# Fitting a minibinder to a bacterial phosphohydrolase

A tyrosine on a short helix is the landmark of this site on a bacterial metal dependent phosphohydrolase. Beside it runs a largely hydrophobic stretch of helices and loops, bordered by charged side chains. The starting binder was a helical protein of 86 residues.

Target sequence: MVRLEDIVHSLSLMNRFNGAALFPYSVAQHSLHVASLLPPALRLEGLLHDAAEAYIGDMVSPLKQIMPEYKAVEARINAVVADAFGLVHPEPAAVKQADLAVLAAERVQVLGPSYGPWYKDFPEPAPIRIHSRDWRDVKQAFAHQLRTELAARHASRQA

Starting binder: QSLAEFFSEEDKKKLSKIAKRMAEFALESFEKGEPPVNVRKAMQLFNNLVIKNVPEFVKFAEENPDLSQEEFMKKFLALMRKLRSQ

Predicted starting complex, target first:
Amino acid sequence: MVRLEDIVHSLSLMNRFNGAALFPYSVAQHSLHVASLLPPALRLEGLLHDAAEAYIGDMVSPLKQIMPEYKAVEARINAVVADAFGLVHPEPAAVKQADLAVLAAERVQVLGPSYGPWYKDFPEPAPIRIHSRDWRDVKQAFAHQLRTELAARHASRQA
Amino acid sequence: QSLAEFFSEEDKKKLSKIAKRMAEFALESFEKGEPPVNVRKAMQLFNNLVIKNVPEFVKFAEENPDLSQEEFMKKFLALMRKLRSQ
Repeated sequence: MVRLEDIVHSLSLMNRFNGAALFPYSVAQHSLHVASLLPPALRLEGLLHDAAEAYIGDMVSPLKQIMPEYKAVEARINAVVADAFGLVHPEPAAVKQADLAVLAAERVQVLGPSYGPWYKDFPEPAPIRIHSRDWRDVKQAFAHQLRTELAARHASRQA
Repeated sequence: QSLAEFFSEEDKKKLSKIAKRMAEFALESFEKGEPPVNVRKAMQLFNNLVIKNVPEFVKFAEENPDLSQEEFMKKFLALMRKLRSQ
């Protein structure tokens, strides 16, 4: 019983980087940027790659590495989301690559002046511009694109 | 800094138990089709507070090993409200 409205609402109000960002920057806005780097066949996967966070919250990767039970629950929720929305699962490598490229751009454009050596393990930053946006505008864009990509996925599965 | 080097193995175990209990509650609500809003908020607060308050969370895990999920969440949220106000 996964509800799209719950995911849209929660991810639009959840800001990344725990207050370190130069402006409010939601998981929903992040997801729009990730999807923007993906081919049409994977855009829905990009939009929903962080959907589990709507249910269990955001945990930074270094903390997740020391909490394997949390990772197991996150993985289980991701599998249920994938089944509910017809996502390719496990997460395709292209989605992970897009996520890292957006993160590299976010470190420069959302976190501020520090870059360079902090990108030792990151790919080239995504060629995107990240702007401060009103969270309601982001929510509307996120919901709209999710409905669009879900309709496309449903049509594809019926073919 | 690497968080794995920052935490002792015993502290990592105790912190992992806290996260496990919260994740189990979230999963239970998810499987029932209920939005786990309170658990999500608690996990976000934990994420924000744990690095600066390791002794308090370790003590919490030591003092509360066998609480029901309802009792756990009540006490855990109370701890986090206290730590947030400091």

However reasonable they look, all the structures and binding effects described here were computed, and none was measured. Each variant was compared with the parent sequence, meaning the best design up to that point.

## 1. R40W

The swap R40W was predicted to be neutral. The binder's Arg40 had rested against the target's Met14 and Ala54, hydrogen bonding to the Ala54 backbone. Tryptophan gave up that bond and lay against the target's Leu13 and Met14, so added hydrophobic contact may have offset the polar loss. Arginine was retained.

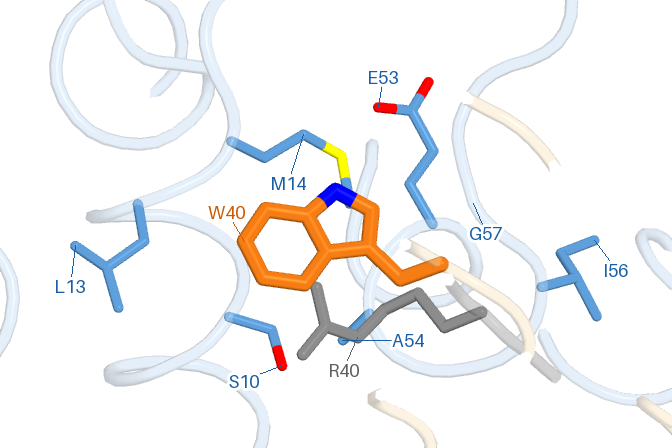
R40W near the target's Leu13, Met14 and Ala54, with the old side chain gray, the new one orange and target residues blue. Only one of the repeated predictions is pictured each time, with dashes for its possible hydrogen bonds; the discussion ignores those that don't recur across predictions.

## 2. L27N

With L27N, predicted affinity was lower. Leu27, on the binder's first helix, had leaned on the target's Arg76, and the variant could not be placed reliably on the target. Arginine has a hydrocarbon stem that leucine can cover, and a short polar amide probably did this poorly. Leucine stayed.

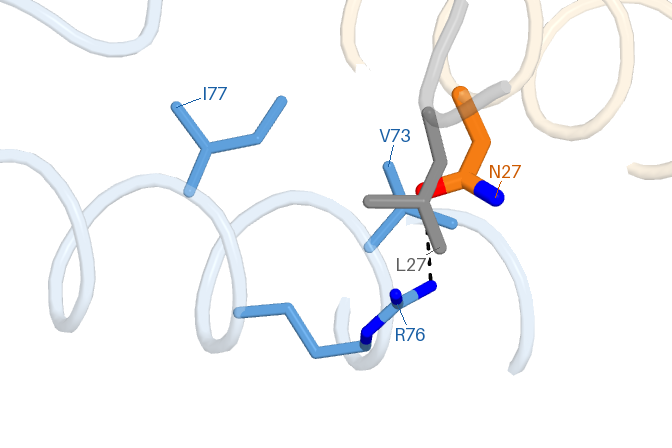
L27N beside the target's Val73, Arg76 and Ile77.

## 3. A23P and F30M

Combining A23P and F30M brought a large predicted loss. In the binder's first helix, Ala23 had touched the target's Val73, while Phe30 sat among the target's Val2, Tyr55, Ile77 and Val80. No dependable pose emerged. Proline disrupts helical hydrogen bonding and methionine lacks a broad aromatic face, so either could have been responsible. Both were dropped.

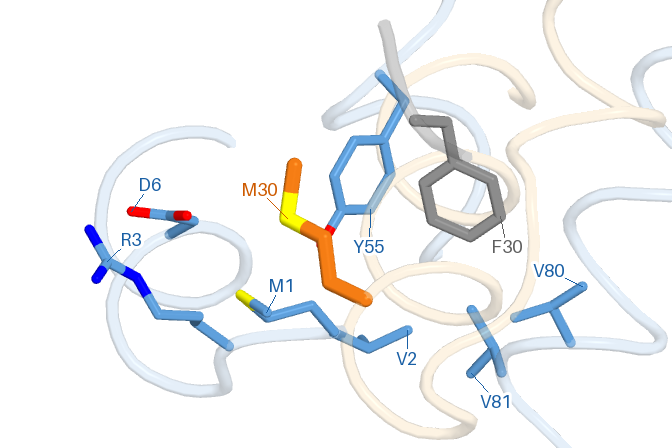
F30M near the target's Val2, Tyr55, Val80 and Val81, with the variant laid onto the earlier design's pose.

## 4. L15F and L27E

Predicted affinity was far lower for L15F with L27E. The binder's Leu15 had only grazed the target's Met67, and the new pose was too uncertain to interpret. Glutamate might seem a natural partner for the target's Arg76, but both polar replacements of binder Leu27 had now accompanied losses. That suggested a nonpolar preference, though Phe15 may have contributed. Neither swap was kept.

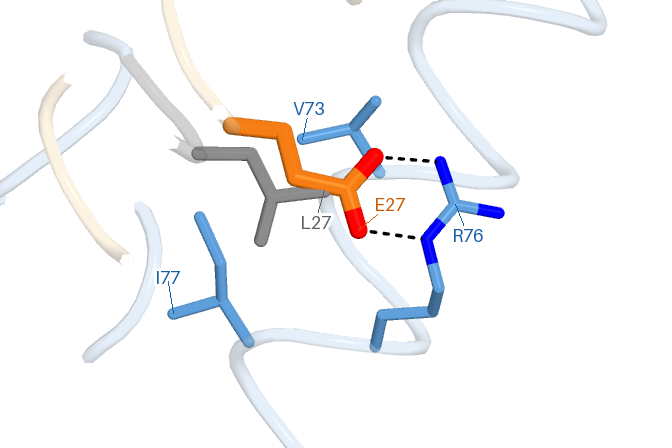
L27E with the target's Val73, Arg76 and Ile77.

## 5. G33L and Q44L

G33L plus Q44L was predicted to be deleterious. The binder's loop residue Gly33 had brushed the target's Met1, and its helical Gln44 the target's Met14. The variant gave no trustworthy pose, and these marginal contacts did not explain why. The loop may have needed glycine's backbone freedom. The parent sequence stood.

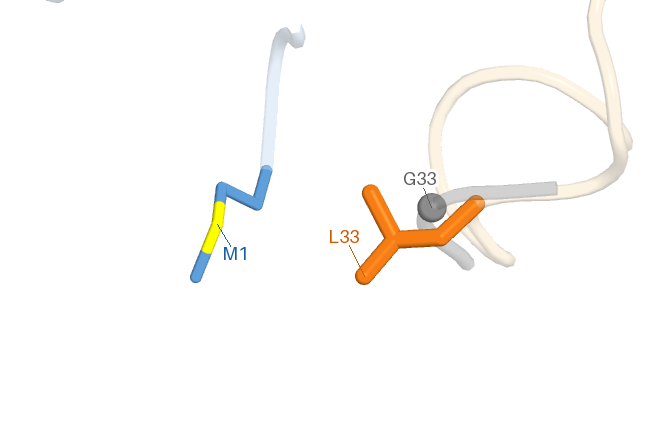
G33L next to the target's Met1.

## 6. F7L and N48F

Together, F7L and N48F left predicted affinity essentially unchanged. In the binder's N-terminal loop, Leu7 hardly reached the target's Ile66, which Phe7 had covered, but binder Leu3 moved there from the target's Pro62 and Leu63. On the second helix, Phe48 lost the hydrogen bond from Asn48 to the target's Asn18 and found no lasting replacement. That bond appeared dispensable, but the pair was not adopted.

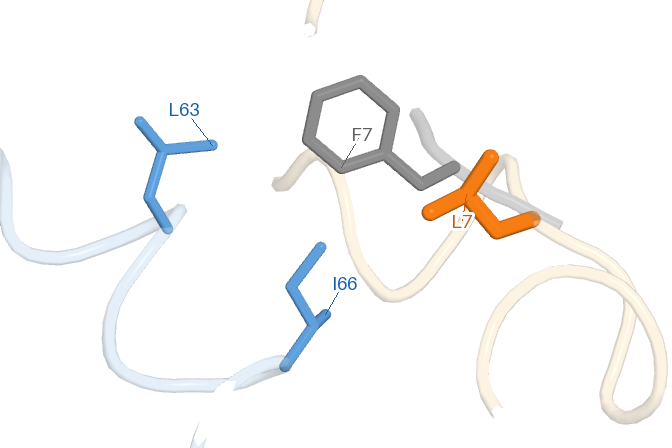
F7L near the target's Leu63 and Ile66.

## 7. A19G and N48S

A large predicted gain came from A19G with N48S. Both swaps reduced direct contact: binder Gly19 only skimmed the target's Met67, where alanine had rested, and Ser48 no longer hydrogen bonded to the target's Asn18. Elsewhere, binder Leu27 picked up the target's Val73, and binder Val39 the target's Ile56. Smaller side chains may have let the helices settle better, although neither swap could be credited alone. This became the parent sequence.

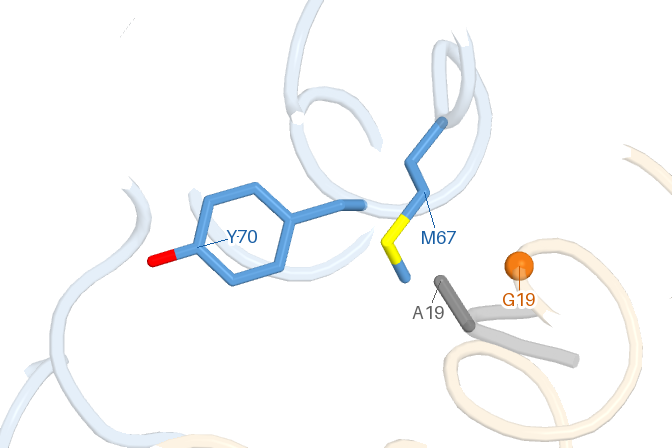
A19G beside the target's Met67 and Tyr70.

## 8. V50L and S68P

The pair V50L and S68P gave a predicted loss. Val50, on the binder's second helix, had lain against the target's Leu63, which the longer leucine scarcely met. Binder position 68, in a loop, had no consistent target contact before or after. Binder Ala26 and Val39 both left the target's Ile56, suggesting a looser fit that either swap could have caused. The variant was set aside.

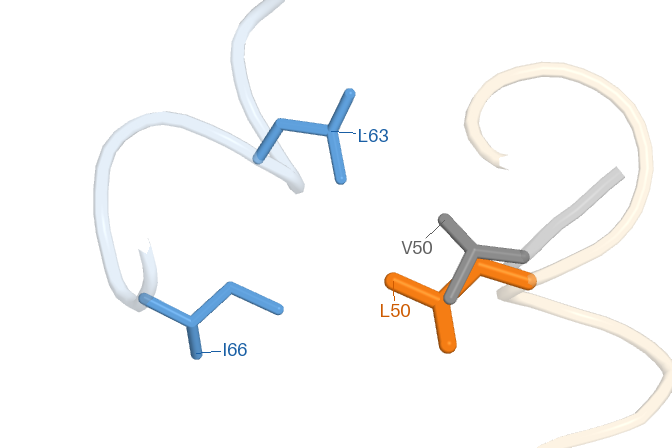
V50L near the target's Leu63 and Ile66.

## 9. P36L and R84E

P36L with R84E lowered predicted affinity. At the start of the binder's second helix, leucine kept proline's contact with the target's Tyr55, though binder Ala26 lost the target's Ile56. Position 84, on the binder's third helix, engaged the target with neither charge. The contacts explained little, but losing proline's rigidity may have mattered. Neither swap was carried forward.

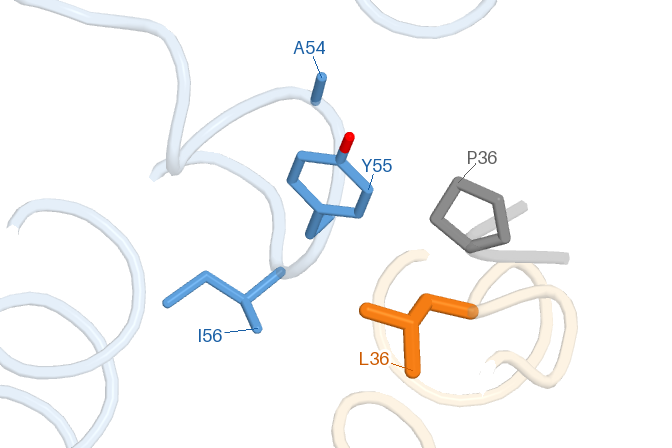
P36L with the target's Ala54, Tyr55 and Ile56.

## 10. F6E and V50L

Paired with F6E, V50L was predicted to be beneficial. This time binder Leu50 reached the target's Pro62 and Ile66, trading valine's contact with Leu63 for another nonpolar patch. Binder Met22 and Ala23 gained the target's Met67 as Phe46 left it. Neither phenylalanine nor glutamate at binder position 6 held a target contact. Since V50L had now accompanied both a loss and a gain, its effect seemed to depend on its partner, or the partners drove the outcomes. Both swaps entered the parent sequence.

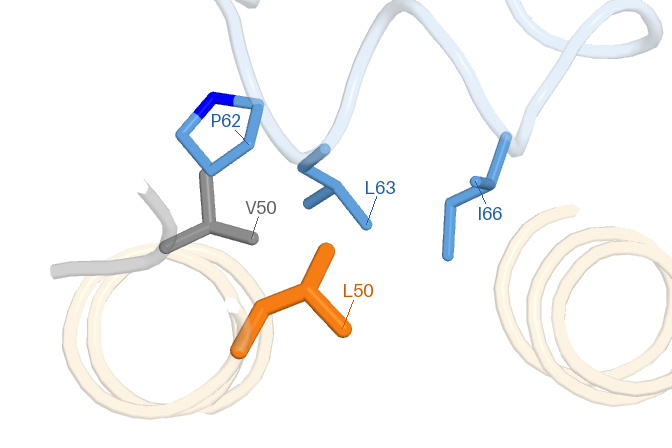
V50L among the target's Pro62, Leu63 and Ile66.

## 11. F7I and L50I

Predicted affinity was lower with F7I and L50I. Both binder positions had covered the target's Ile66, but Ile7 fell out of contact and Ile50 kept only a glancing one. Binder Asn47 also moved its hydrogen bond from the backbone of the target's Leu63 to that of Asp58. Isoleucine branches close to its backbone and perhaps lacked the reach needed here. Phe7 and Leu50 remained.

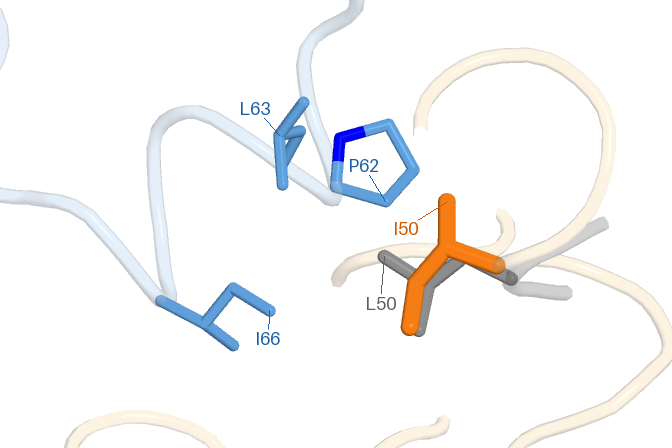
L50I near the target's Pro62, Leu63 and Ile66.

## 12. N47K and L50F

N47K and L50F together were predicted to be deleterious. Binder Asn47 had touched the target's Pro62 and Leu63, hydrogen bonding to the Leu63 backbone. Lysine exchanged that bond for a salt bridge to the target's Asp58, and binder Phe50 spread across the target's Pro62, Leu63 and Ile66. Attractive as this looked, binder Met43 lost the target's Leu63, and the extra bulk may have crowded the interface. The pair was discarded.

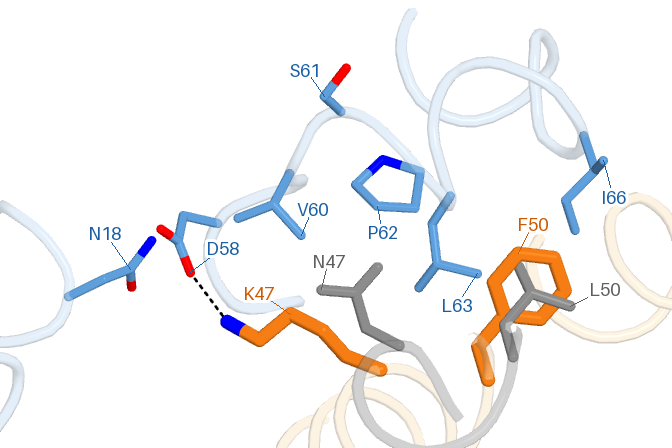
N47K and L50F with the target's Asp58, Val60, Pro62, Leu63 and Ile66.

## 13. A61Y

The single swap A61Y raised predicted affinity. Neither residue at this position on the binder's second helix made a lasting target contact, yet the pose shifted. Binder Leu3, Lys12 and Ser16 gained the target's Leu63, Ile66 and Met67, respectively, while binder Met22 and Ala23 left Met67 and binder Leu27 left the target's Arg76. The effect was presumably indirect, perhaps through the binder's own packing. Tyr61 joined the parent sequence.

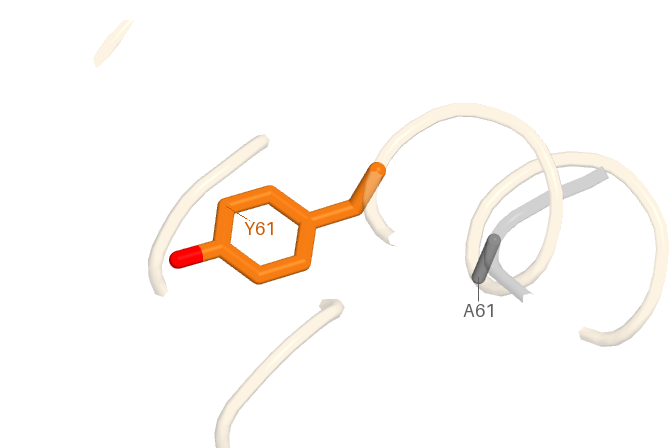
A61Y, with no target residue close enough to be drawn.

## 14. S16A and N47Q

S16A with N47Q produced a large predicted loss. Binder Ser16 had touched the target's Met67 and hydrogen bonded to both the backbone and side chain of the target's Glu69, which alanine, lacking a hydroxyl, could not do. Binder Asn47 had rested on the target's Met59, whereas glutamine bonded to the backbone of the target's Asp58 and Val60. The pose moved, taking binder Leu3, Phe7 and Lys17 off their partners. The new bonds apparently did not compensate, and neither swap survived.

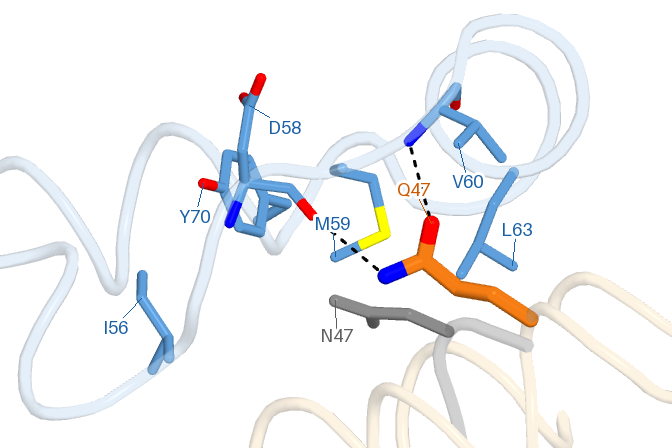
N47Q near the target's Asp58, Met59, Val60 and Leu63.

## 15. Q1M and P36I

For Q1M with P36I, predicted affinity was much lower. Binder position 1 stayed clear of the target. Binder Ile36 kept proline's contacts with the target's Asp6 and Tyr55 and added Ser10 and Ala54. However, binder Ser29 and the Glu34 backbone both let go of Tyr55. As with leucine earlier, replacing proline may have disturbed the surrounding fit, though the swap was again not isolated. Both were dropped.

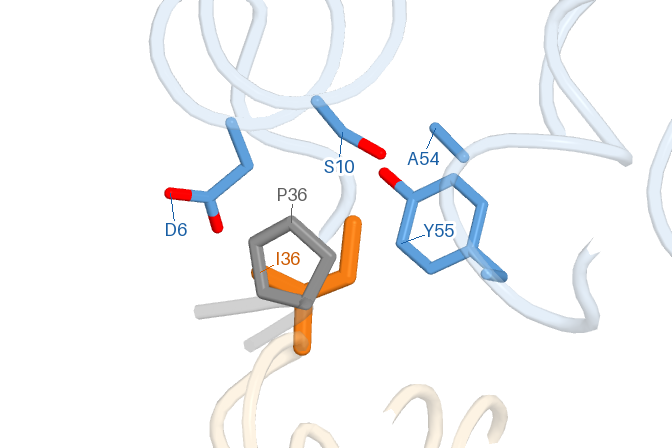
P36I with the target's Asp6, Ser10, Ala54 and Tyr55.

## 16. Q1M and N47Q

Q1M combined with N47Q was predicted to be strongly deleterious. The binder's new Met1 again found no partner. Binder Gln47 kept the target's Met59, added Leu63 and bonded to the Asp58 and Val60 backbone. Farther away, binder Ser29 and Glu34 lost the target's Tyr55, and binder Phe30 the target's Val81. Contact gained at one end seemed to cost contact at the other, and the parent sequence was retained.

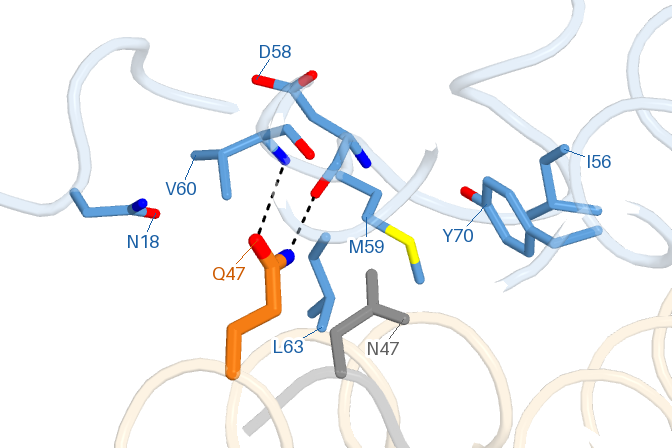
N47Q beside the target's Asp58, Met59, Val60 and Leu63.

## 17. N47Q

On its own, N47Q gave a predicted loss. Binder Gln47 touched the target's Met59 and Leu63 and bonded to the Val60 backbone, but binder Ser29, Glu34 and Val39 all lost the target's Tyr55. One extra methylene was thus enough, possibly because it nudged the binder off that ring. The steeper predicted losses with S16A or Q1M suggested that each had added a cost of its own. Asparagine stayed.

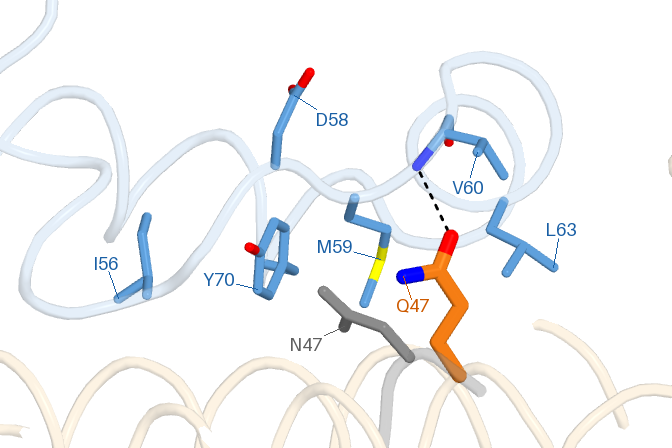
N47Q with the target's Met59, Val60 and Leu63.

## 18. A42K and N47Q

Predicted affinity fell sharply with A42K and N47Q. Binder Gln47 again bonded to the backbone of the target's Asp58 and Val60, while position 42, on the same helix, made no consistent target contact as alanine or lysine. The pose shifted: binder Glu31 gained a salt bridge to the target's Arg76, but binder Ser16 lost the target's Met67 and its bond to the Glu69 backbone. The drop exceeded that for N47Q alone, so lysine probably added an indirect penalty. Neither swap was kept.

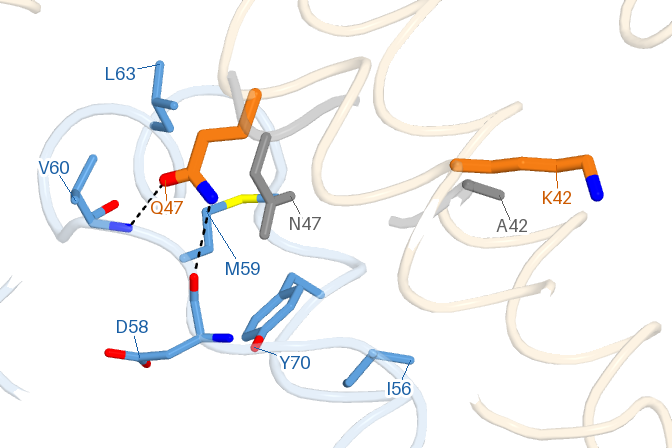
N47Q and A42K, shown with the target's Asp58, Met59, Val60 and Leu63.

## What this target wants from a binder

The best design was variant 13, carrying F6E, A19G, N48S, V50L and A61Y. Its interface was modelled with confidence, and its predicted affinity was far higher than that of the starting binder.

Final binder: QSLAEEFSEEDKKKLSKIGKRMAEFALESFEKGEPPVNVRKAMQLFNSLLIKNVPEFVKFYEENPDLSQEEFMKKFLALMRKLRSQ

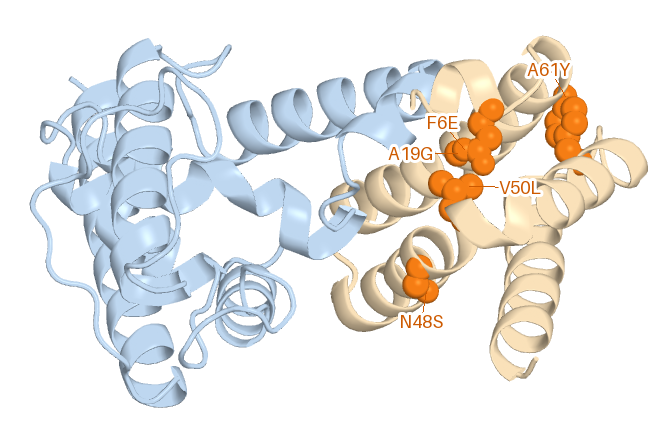
The whole final complex, with the target pale blue, the binder pale orange and side chains that differ from the start as orange spheres.

The predictions favored continuous nonpolar coverage of the site. At one end, the binder's aromatic Phe30 lay among the target's Val2, Tyr55, Val80 and Val81, with binder Leu27 on the target's Val73, Ile77 and Val80. Binder Pro36, Ser29, Val39, Arg40 and the Glu34 backbone also gathered around Tyr55. In the middle, binder Met43 and Phe46 met the target's Tyr70. At the other end, binder Leu3, Phe7 and Leu50 covered the target's Pro62, Leu63, Ile66 and Met67 between them.

The favored designs kept compact side chains elsewhere on the binder: serine at 16 to hydrogen bond with the target's Glu69, asparagine at 47 against the target's Met59, and glycine at 19 together with serine at 48. Tyrosine at 61 was predicted to help from outside the interface.

The predictions argued against polar residues at binder position 27 and longer ones at 47. With less certainty, since these swaps came in pairs, they also disfavored proline within the first helix, isoleucine at 7 and 50, and replacing Pro36. A new hydrogen bond or salt bridge brought no predicted gain when it came at the expense of the wider fit.